A minibinder against 6-phosphogluconate dehydrogenase

The chemical problem at this site was to cover a stretch of mostly nonpolar side chains while accommodating the charged and polar groups around it. The target was 6-phosphogluconate dehydrogenase from Actinomycetes, possibly a single domain of the enzyme, and the binder was a helical protein of 75 residues. All structures and binding effects here were predicted, not measured, and may be mistaken.

Target sequence: MSTMNMHIGLIGLGKMGASMRTRLRENGVEVTGYDRNADVTDVATLQDLVDALPSPKAVWVMVPSGAITKAVITEVGELLGTGDLVIDGGNSRFSDDFVHAALLAEKGIDYIDAGVSGGV

Starting binder: SEEERLKRRLREIEAETERLIREIESEEIRHRLRILRAFVRAALEFEDPEQLKVKVDFFAAILADLVERERERRR

Predicted starting complex, target first:
């Protein structure tokens, strides 16, 4: 593609997230990853992750669904702004998606829940 | 094999994403399709069927959402 560089944030560097970071980089995508585990993280804080990204910022959340995902969405929503995008890979329940989307919408942040539910 | 079937599904998603990138009128949706394309291409390098299945389901849902957003914008 003619886009020179894509630079995205990836939150959650467990086995799947870390593997995805590697594959994205091998495909020419610049990735800054954040995880609480210092052994795998690219940056020390979520603020550092957001600061590293060009606007409009795109952040992909790959942490376990439920309370962890909600906590991450809340925190990243405080750091992102209008026009930014959060993609939630945590397979959240529909009712949680509605809450996540509403929280982010207050700040002009778009939310895509990529959990199982494709159209029929 | 299951791996082969799932990679075939990922390649189908990639092909449809590529087509839509050329055809979609909205630059916002096109940008998101380009992000999706990058993720699908990276996922094709996985070999574990469990990881591949999760990614197929995940990317199919994103693609369907983006297609639906384009339909709504045209109304």
């Amino acid at each position: 593609m003619s886009t020179m560089n894509m630079h995205i944030g990836l939150i959650g560097l467990g086995k799947m997230g870390a593997s995805m970071r590697t594959r994205l980089r091998e495909n020419g995508v610049e990735v800054t990853g954040y995880d609480r585990n210092a052994d795998v993280t690219d940056v020390a804080t979520l603020q550092d992750l957001v600061d590293a990204l060009p606007s409009p910022k795109a952040v992909w959340v790959m942490v376990p669904s439920g309370a962890i995902t909600k906590a991450v969405i809340t925190e990243v929503g405080e750091l992102l702004g209008t026009g930014d995008l959060v993609i939630d890979g945590g397979n959240s329940r529909f009712s949680d998606d509605f809450v996540h989307a509403a929280l982010l919408a207050e700040k002009g942040i778009d939310y895509i829940d990529a959990g199982v539910s494709g159209g029929v | 094999s299951e791996e082969e079937r799932l990679k075939r599904r990922l390649r189908e998603i990639e092909a449809e994403t590529e087509r839509l990138i050329r055809e979609i009128e909205s630059e916002e949706i096109r940008h998101r399709l380009r992000i999706l394309r990058a993720f699908v291409r990276a996922a094709l390098e996985f070999e574990d069927p469990e990881q591949l299945k999760v990614k197929v389901d995940f990317f199919a849902a994103i693609l369907a959402d983006l297609v639906e957003r384009e339909r709504e914008r045209r109304r």

The binder's second and third helices lay over target strands bearing Ile8 and Trp60, beside a target helix bearing Met16, Met20, Arg23 and Leu24. Each trial altered the reference, meaning the best design up to that point.

Upon A38I, in the first trial, the complex was predicted to form less readily. Ala38, on the binder's second helix, had only grazed the target's Met6, Leu24 and Val29, and the variant could not be placed reliably. Those neighbours are nonpolar, so the likely difficulty was finding room for a larger, branched side chain.

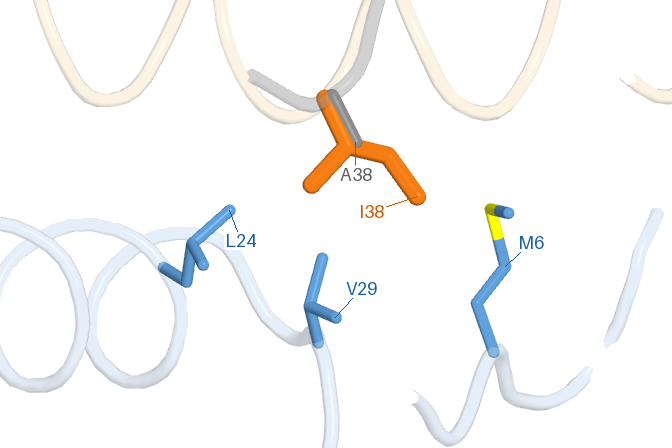
A38I overlaid on the earlier pose near Met6, Leu24 and Val29, with the old side chain gray, the new one orange and target residues blue. Dashes in these pictures mark polar contacts in a single prediction; a bond that most other predictions lack is treated as absent in the text.

In the F39H variant, predicted binding was weaker than in the reference. Phe39, on the same helix, had rested against the target's Ile8, Met20, Leu24 and Trp60; with histidine, no dependable binding mode emerged. Histidine keeps a ring but brings polar nitrogens, which probably lacked partners in so greasy a pocket.

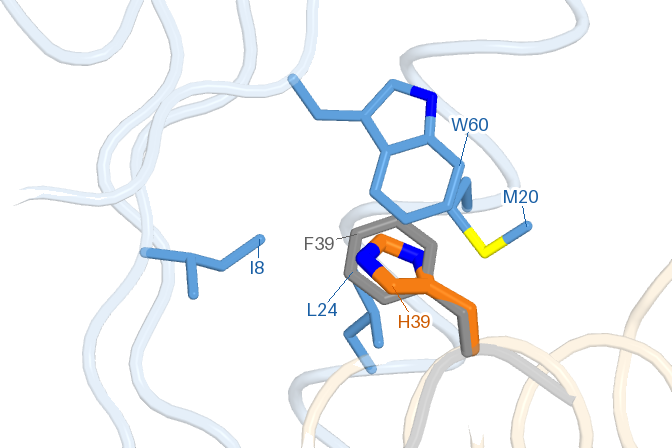
F39H overlaid on the earlier pose, with the target's Ile8, Met20, Leu24 and Trp60.

When F46M and A61Y were applied together, predicted binding went down. Phe46, in the binder loop after the second helix, had covered the target's Ser19, Met20 and Arg23, while Ala61 on the third helix just reached the target's Ala114. The variant's placement was uncertain. Losing a flat ring, adding a bulky one, or both could have been responsible.

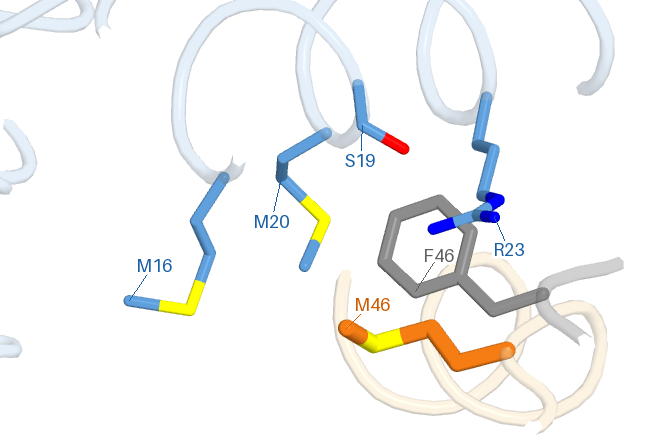
F46M with the target's Met16, Ser19, Met20 and Arg23.

The next trial, E45I, was a predicted regression from the reference. Glu45, at the end of the binder's second helix, had lain against the target's Arg23, forming a salt bridge with it and a hydrogen bond to Asn27, though the like charge of Glu26 was near. Isoleucine can make neither polar interaction, which may explain why the variant found no convincing pose.

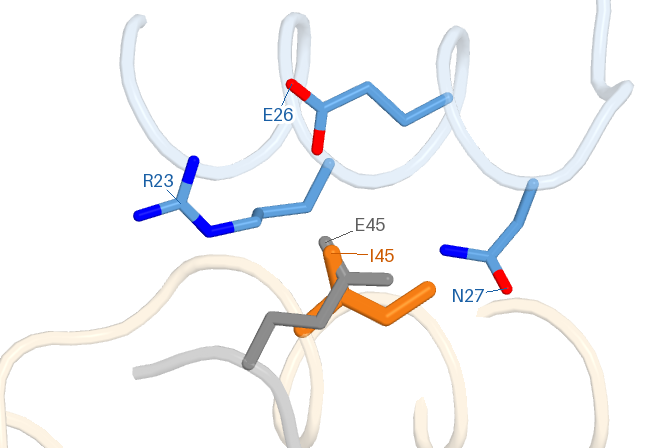
E45I overlaid on the earlier pose beside the target's Arg23, Glu26 and Asn27.

Set against the reference, the variant with I35R and F59L was expected to bind more weakly. The binder's Ile35 had met the target's Met6, and its Phe59 had leaned on the target's Trp60. New contacts could not be assigned with confidence. One change put a charge on a nonpolar surface and the other removed an aromatic partner for tryptophan, so either was a plausible cause.

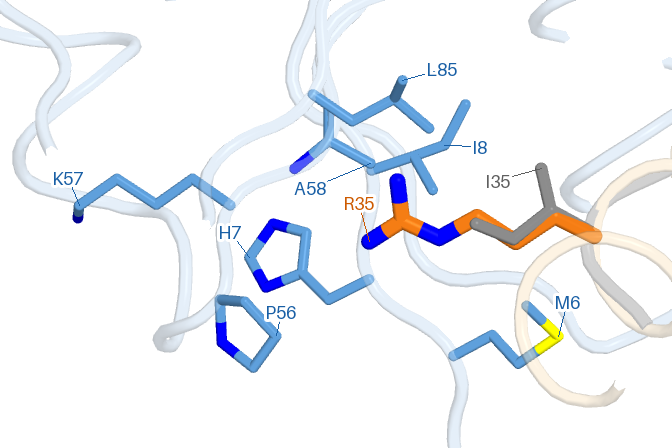
I35R overlaid on the earlier pose near the target's Met6, Ile8, Ala58 and Leu85.

With R32L included, the binder was predicted to underperform the reference. Arg32, on the second helix, had done two jobs, lying along the target's Leu85 and pairing with its Asp110. The leucine variant had no well-defined position on the target. Leucine might suit Leu85, but it presumably left Asp110 less well compensated, with the binder's own Glu28 close by.

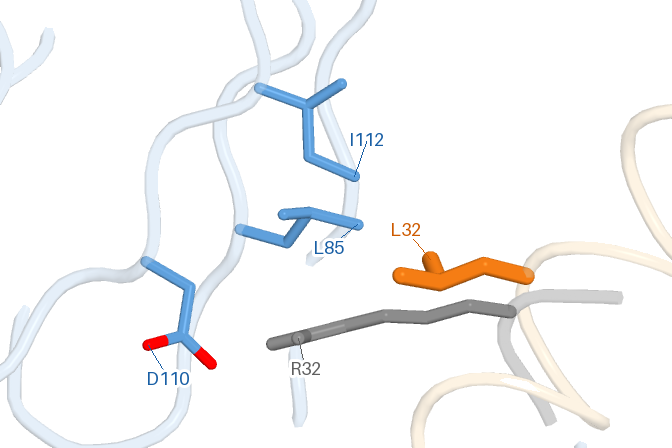
R32L with the target's Leu85, Asp110 and Ile112.

Upon F39L and F58I, the modelled complex formed less readily. The binder's Phe39 had filled the pocket between the target's Met20 and Trp60, and Phe58, on the third helix, had touched Trp60, Gly89 and Ala114. No trustworthy pose remained. Both replacements were hydrophobic, suggesting that size or shape mattered at one position at least, though the trial could not say which.

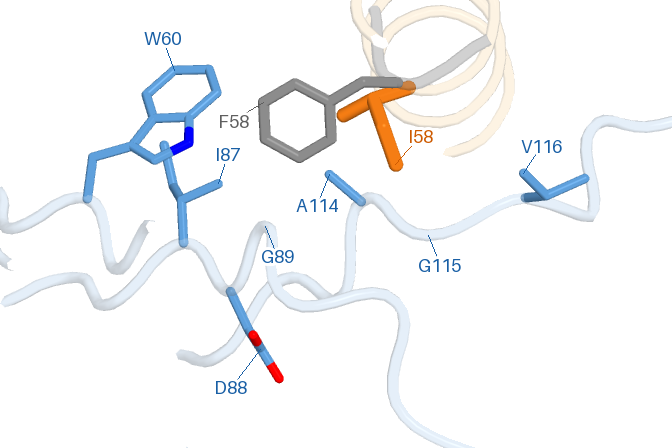
F58I overlaid on the earlier pose near the target's Trp60, Gly89 and Ala114.

In the V54S variant, the computed association was stronger than in the reference, and the change was carried forward. Val54, on the binder's third helix, had no consistent contact with the target, and serine only brushed the target's Met16. So light a contact did not explain the gain; a smaller side chain may have let the helix settle differently.

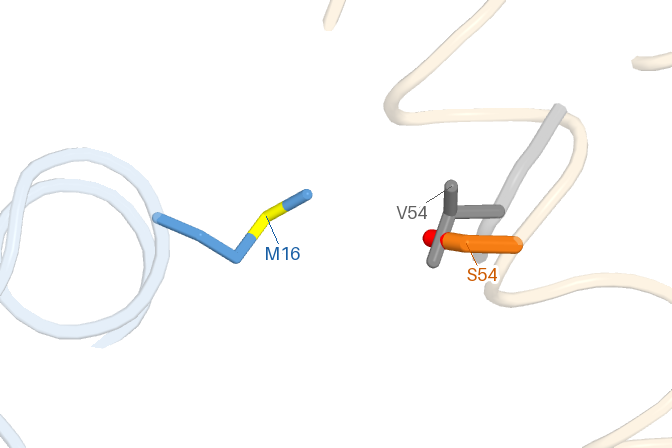
V54S beside the target's Met16.

When E45R and I62L were applied to this new reference, predicted binding fell sharply. The binder's Glu45 had still lain against the target's Arg23 and hydrogen-bonded to Asn27, although the salt bridge was no longer seen. Ile62, on the third helix, had sat against the target's Trp60 and Ile112. The variant could not be docked convincingly. Arginine may have repelled Arg23, and leucine's different branching may have spoiled a close fit; the effects were not separated.

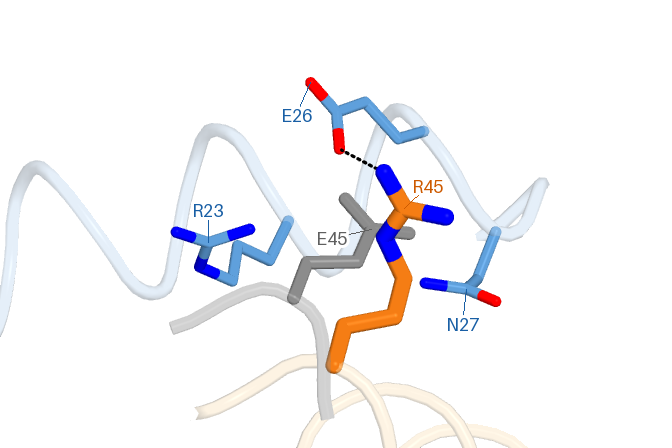
E45R with the target's Arg23, Glu26 and Asn27.

R69W, tried alone, was a large predicted step back from the reference. Arg69, late in the binder's third helix, had formed a salt bridge with the target's Asp110, and the tryptophan variant had no reliable pose. A bulky, neutral ring cannot replace that charge pair. Together with R32L, this suggested that Asp110 was best met by both arginines.

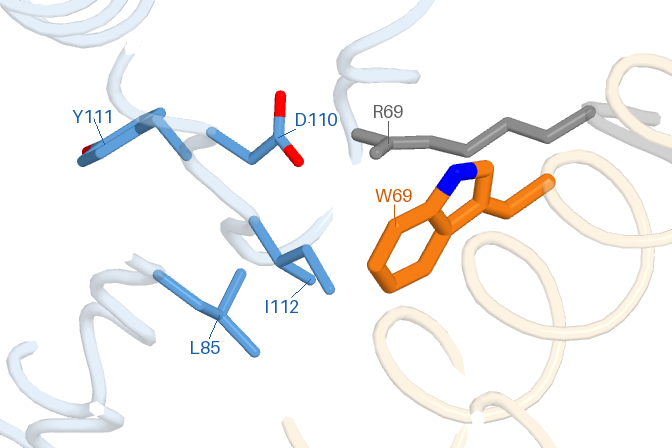
R69W with the target's Leu85, Asp110, Tyr111 and Ile112.

Compared with the reference, the Q51L variant was predicted to bind more tightly, and it became the reference in turn. Gln51, early in the binder's third helix, had scarcely reached the target's Met16, whereas leucine packed against it. The binder's Asp48 also gained a salt bridge with the target's Lys15. A nonpolar partner for methionine probably helped seat this end of the binder.

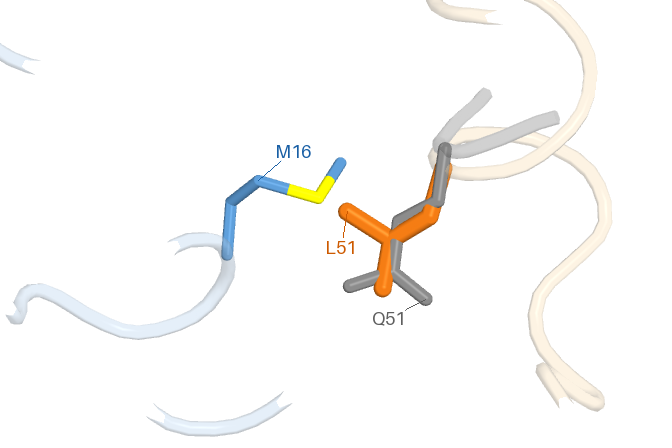
Q51L beside the target's Met16.

With F58Q and A61Q included, the binder was expected to outbind the reference, and both were kept. The binder's Phe58 had contacted the target's Trp60, Asp88, Gly89 and Ala114. Glutamine stayed against Gly89 and Ala114 and added a hydrogen bond to the Gly89 backbone. The binder's Ala61 had by now been resting on Ala114, while Gln61 only skimmed Asp113 and Ala114. An amide could suit the exposed backbone of this target loop, but neither change could be credited alone.

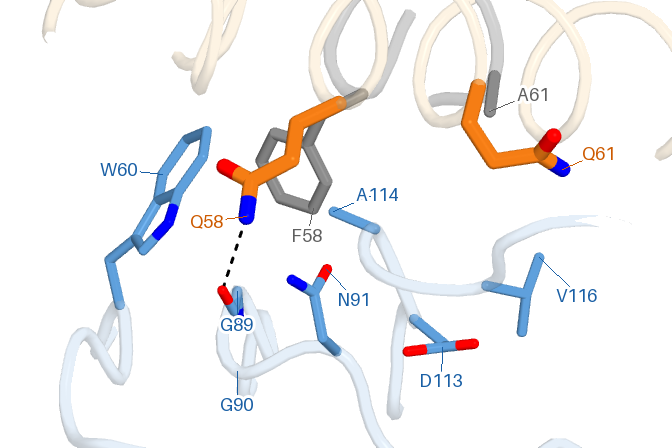
F58Q and A61Q near the target's Trp60, Gly89, Asp113 and Ala114.

Upon E45D and Q58M, the complex was computed to form less readily. The binder's shorter Asp45 still touched the target's Arg23 and stayed near Glu26, but lost the hydrogen bond to Asn27. Its Met58 contacted Trp60, Gly89 and Ala114 without glutamine's bond to the Gly89 backbone, and its Arg69 lost a hydrogen bond to the backbone of the target's Tyr111. The added nonpolar contact apparently did not repay these losses.

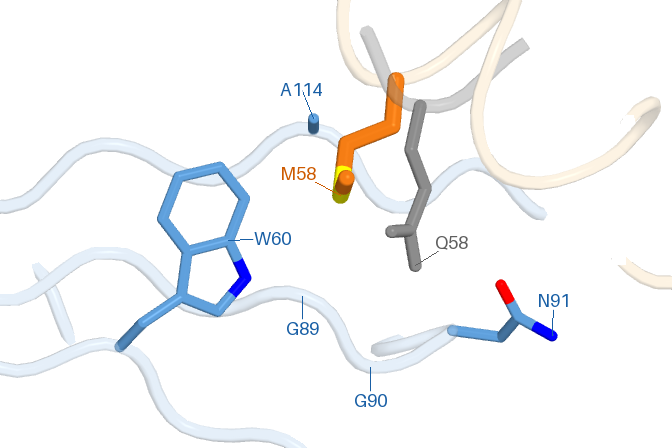
Q58M with the target's Trp60, Gly89 and Ala114.

In the variant with H31S and K55M, predicted binding was stronger than in the reference, and the pair was carried forward. Binder position 31 made no lasting target contact as either residue. On the third helix, Lys55 had touched the target's Met16, while methionine reached both Met16 and Met20. The binder's Phe39 also gained the target's Met62, although Gln58 lost its bond to Gly89. Replacing a charge with a flexible nonpolar chain among methionines was the likelier explanation, but K55M was not tested alone.

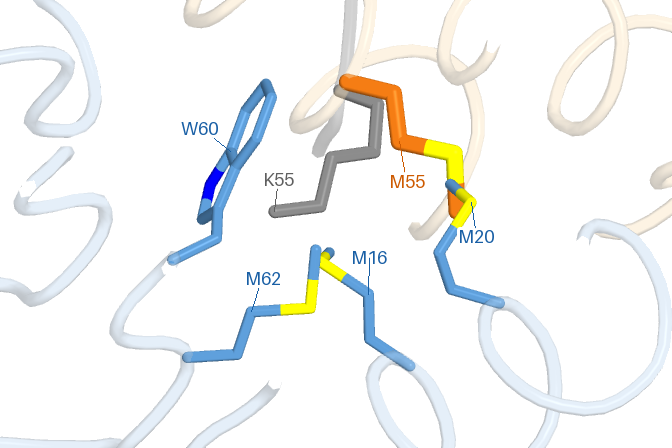
K55M with the target's Met16, Met20, Trp60 and Met62.

When E45Q was applied, predicted binding stayed about flat, and the reference was retained. The binder's Glu45 had by then only been lying against the target's Arg23; glutamine did the same and hydrogen-bonded to Asn27. The negative charge therefore seemed dispensable in this design. Across the variants at this position, a polar side chain of glutamate's length appeared to fit best.

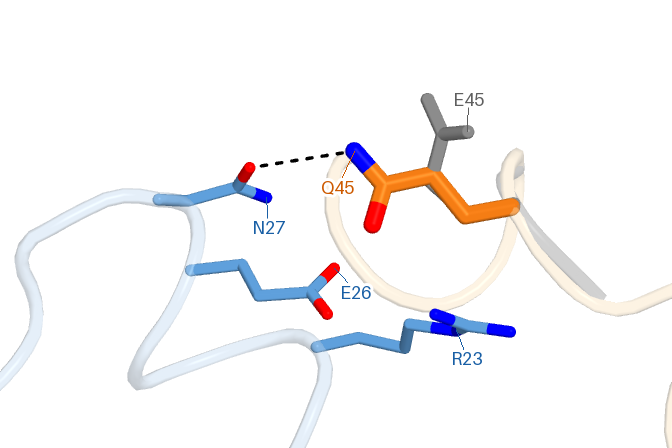
E45Q with the target's Arg23, Glu26 and Asn27.

R41L with F59Y brought essentially no predicted change from the reference, and neither was adopted. Binder position 41 grazed the target's Asn27 as either residue, and Tyr59 leaned on the target's Trp60 as phenylalanine had. Elsewhere, the binder's Ala42 gained Met20 and Gln58 regained its bond to Gly89, while Ile35 lost Ile8 and Phe39 lost Met62. These shifts may have cancelled out.

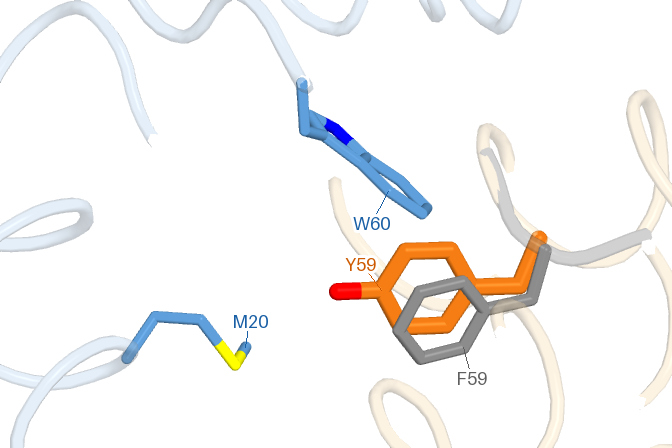
F59Y with the target's Met20 and Trp60.

The D57E variant and the reference were predicted to bind about equally, so aspartate stayed. Position 57, on the binder's third helix, had touched the target's Val116 in the starting design, but neither acid now held a steady contact. The extra methylene kept the charge and evidently reached nothing useful.

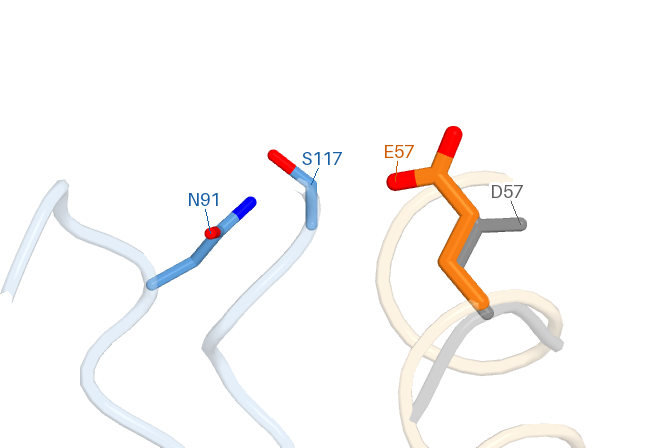
D57E near the target's Asn91 and Ser117.

With R37L and Q61E included, the binder was expected to track the reference closely, and the pair was not kept. Binder position 37 stayed clear of the target before and after. Gln61 had come to rest against the target's Ala114, and glutamate did likewise, suggesting that this contact depended little on the end group.

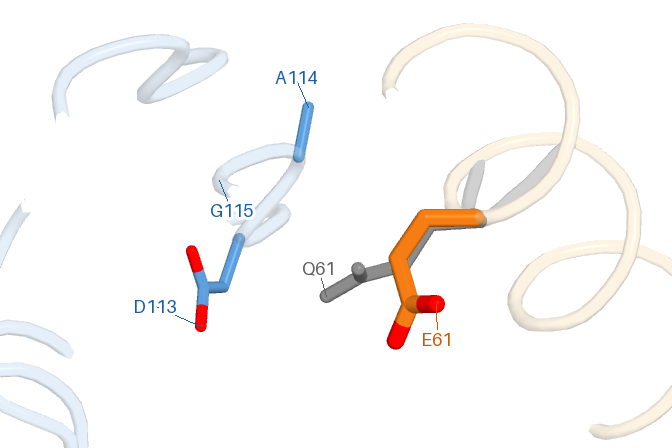
Q61E with the target's Asp113, Ala114 and Gly115.

The best design overall carried H31S, Q51L, V54S, K55M, F58Q and A61Q. It was predicted to bind far better than the starting binder, and its interface was modelled with confidence.

Final binder: SEEERLKRRLREIEAETERLIREIESEEIRSRLRILRAFVRAALEFEDPELLKSMVDQFAQILADLVERERERRR

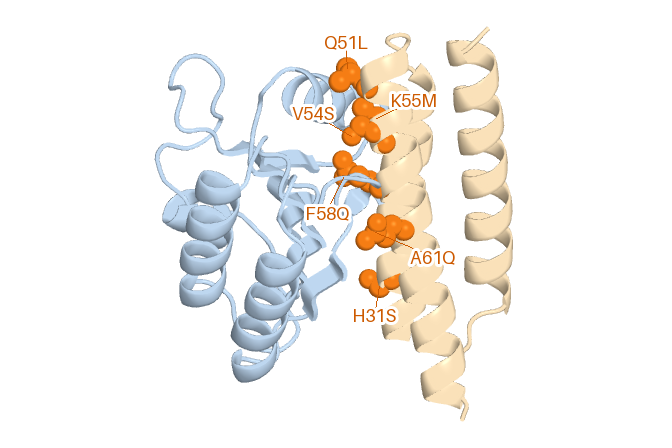
The whole final complex, with the target pale blue, the binder pale orange and the side chains that differ from the start as orange spheres.

The predictions favored a nonpolar centre with matched polar groups around it. The binder's Phe39 sat among the target's Ile8, Leu10, Met20, Leu24, Trp60 and Met62, with a small Ala38 next to it. Binder residues Ile35, Ile62 and an aromatic ring at 59 surrounded Trp60, and Phe46 covered the target helix, although these four were only changed in pairs. Leu51 and Met55 supplied nonpolar partners for the target's Met16 and Met20, near a small Ser54.

At the edges, the predictions favored binder arginines at 32 and 69 for the target's Asp110, Asp48 opposite its Lys15, and glutamate or glutamine at 45 against its Arg23. Glutamine at binder position 58, kept as part of a pair, lay by the target's Gly89 and Ala114 and finally hydrogen-bonded to Trp60. Binder positions 37, 41 and 57 seemed tolerant of the changes tried. The predictions disfavored branched bulk at 38, a polar ring at 39, and hydrophobic replacements at 32, 45 or 69.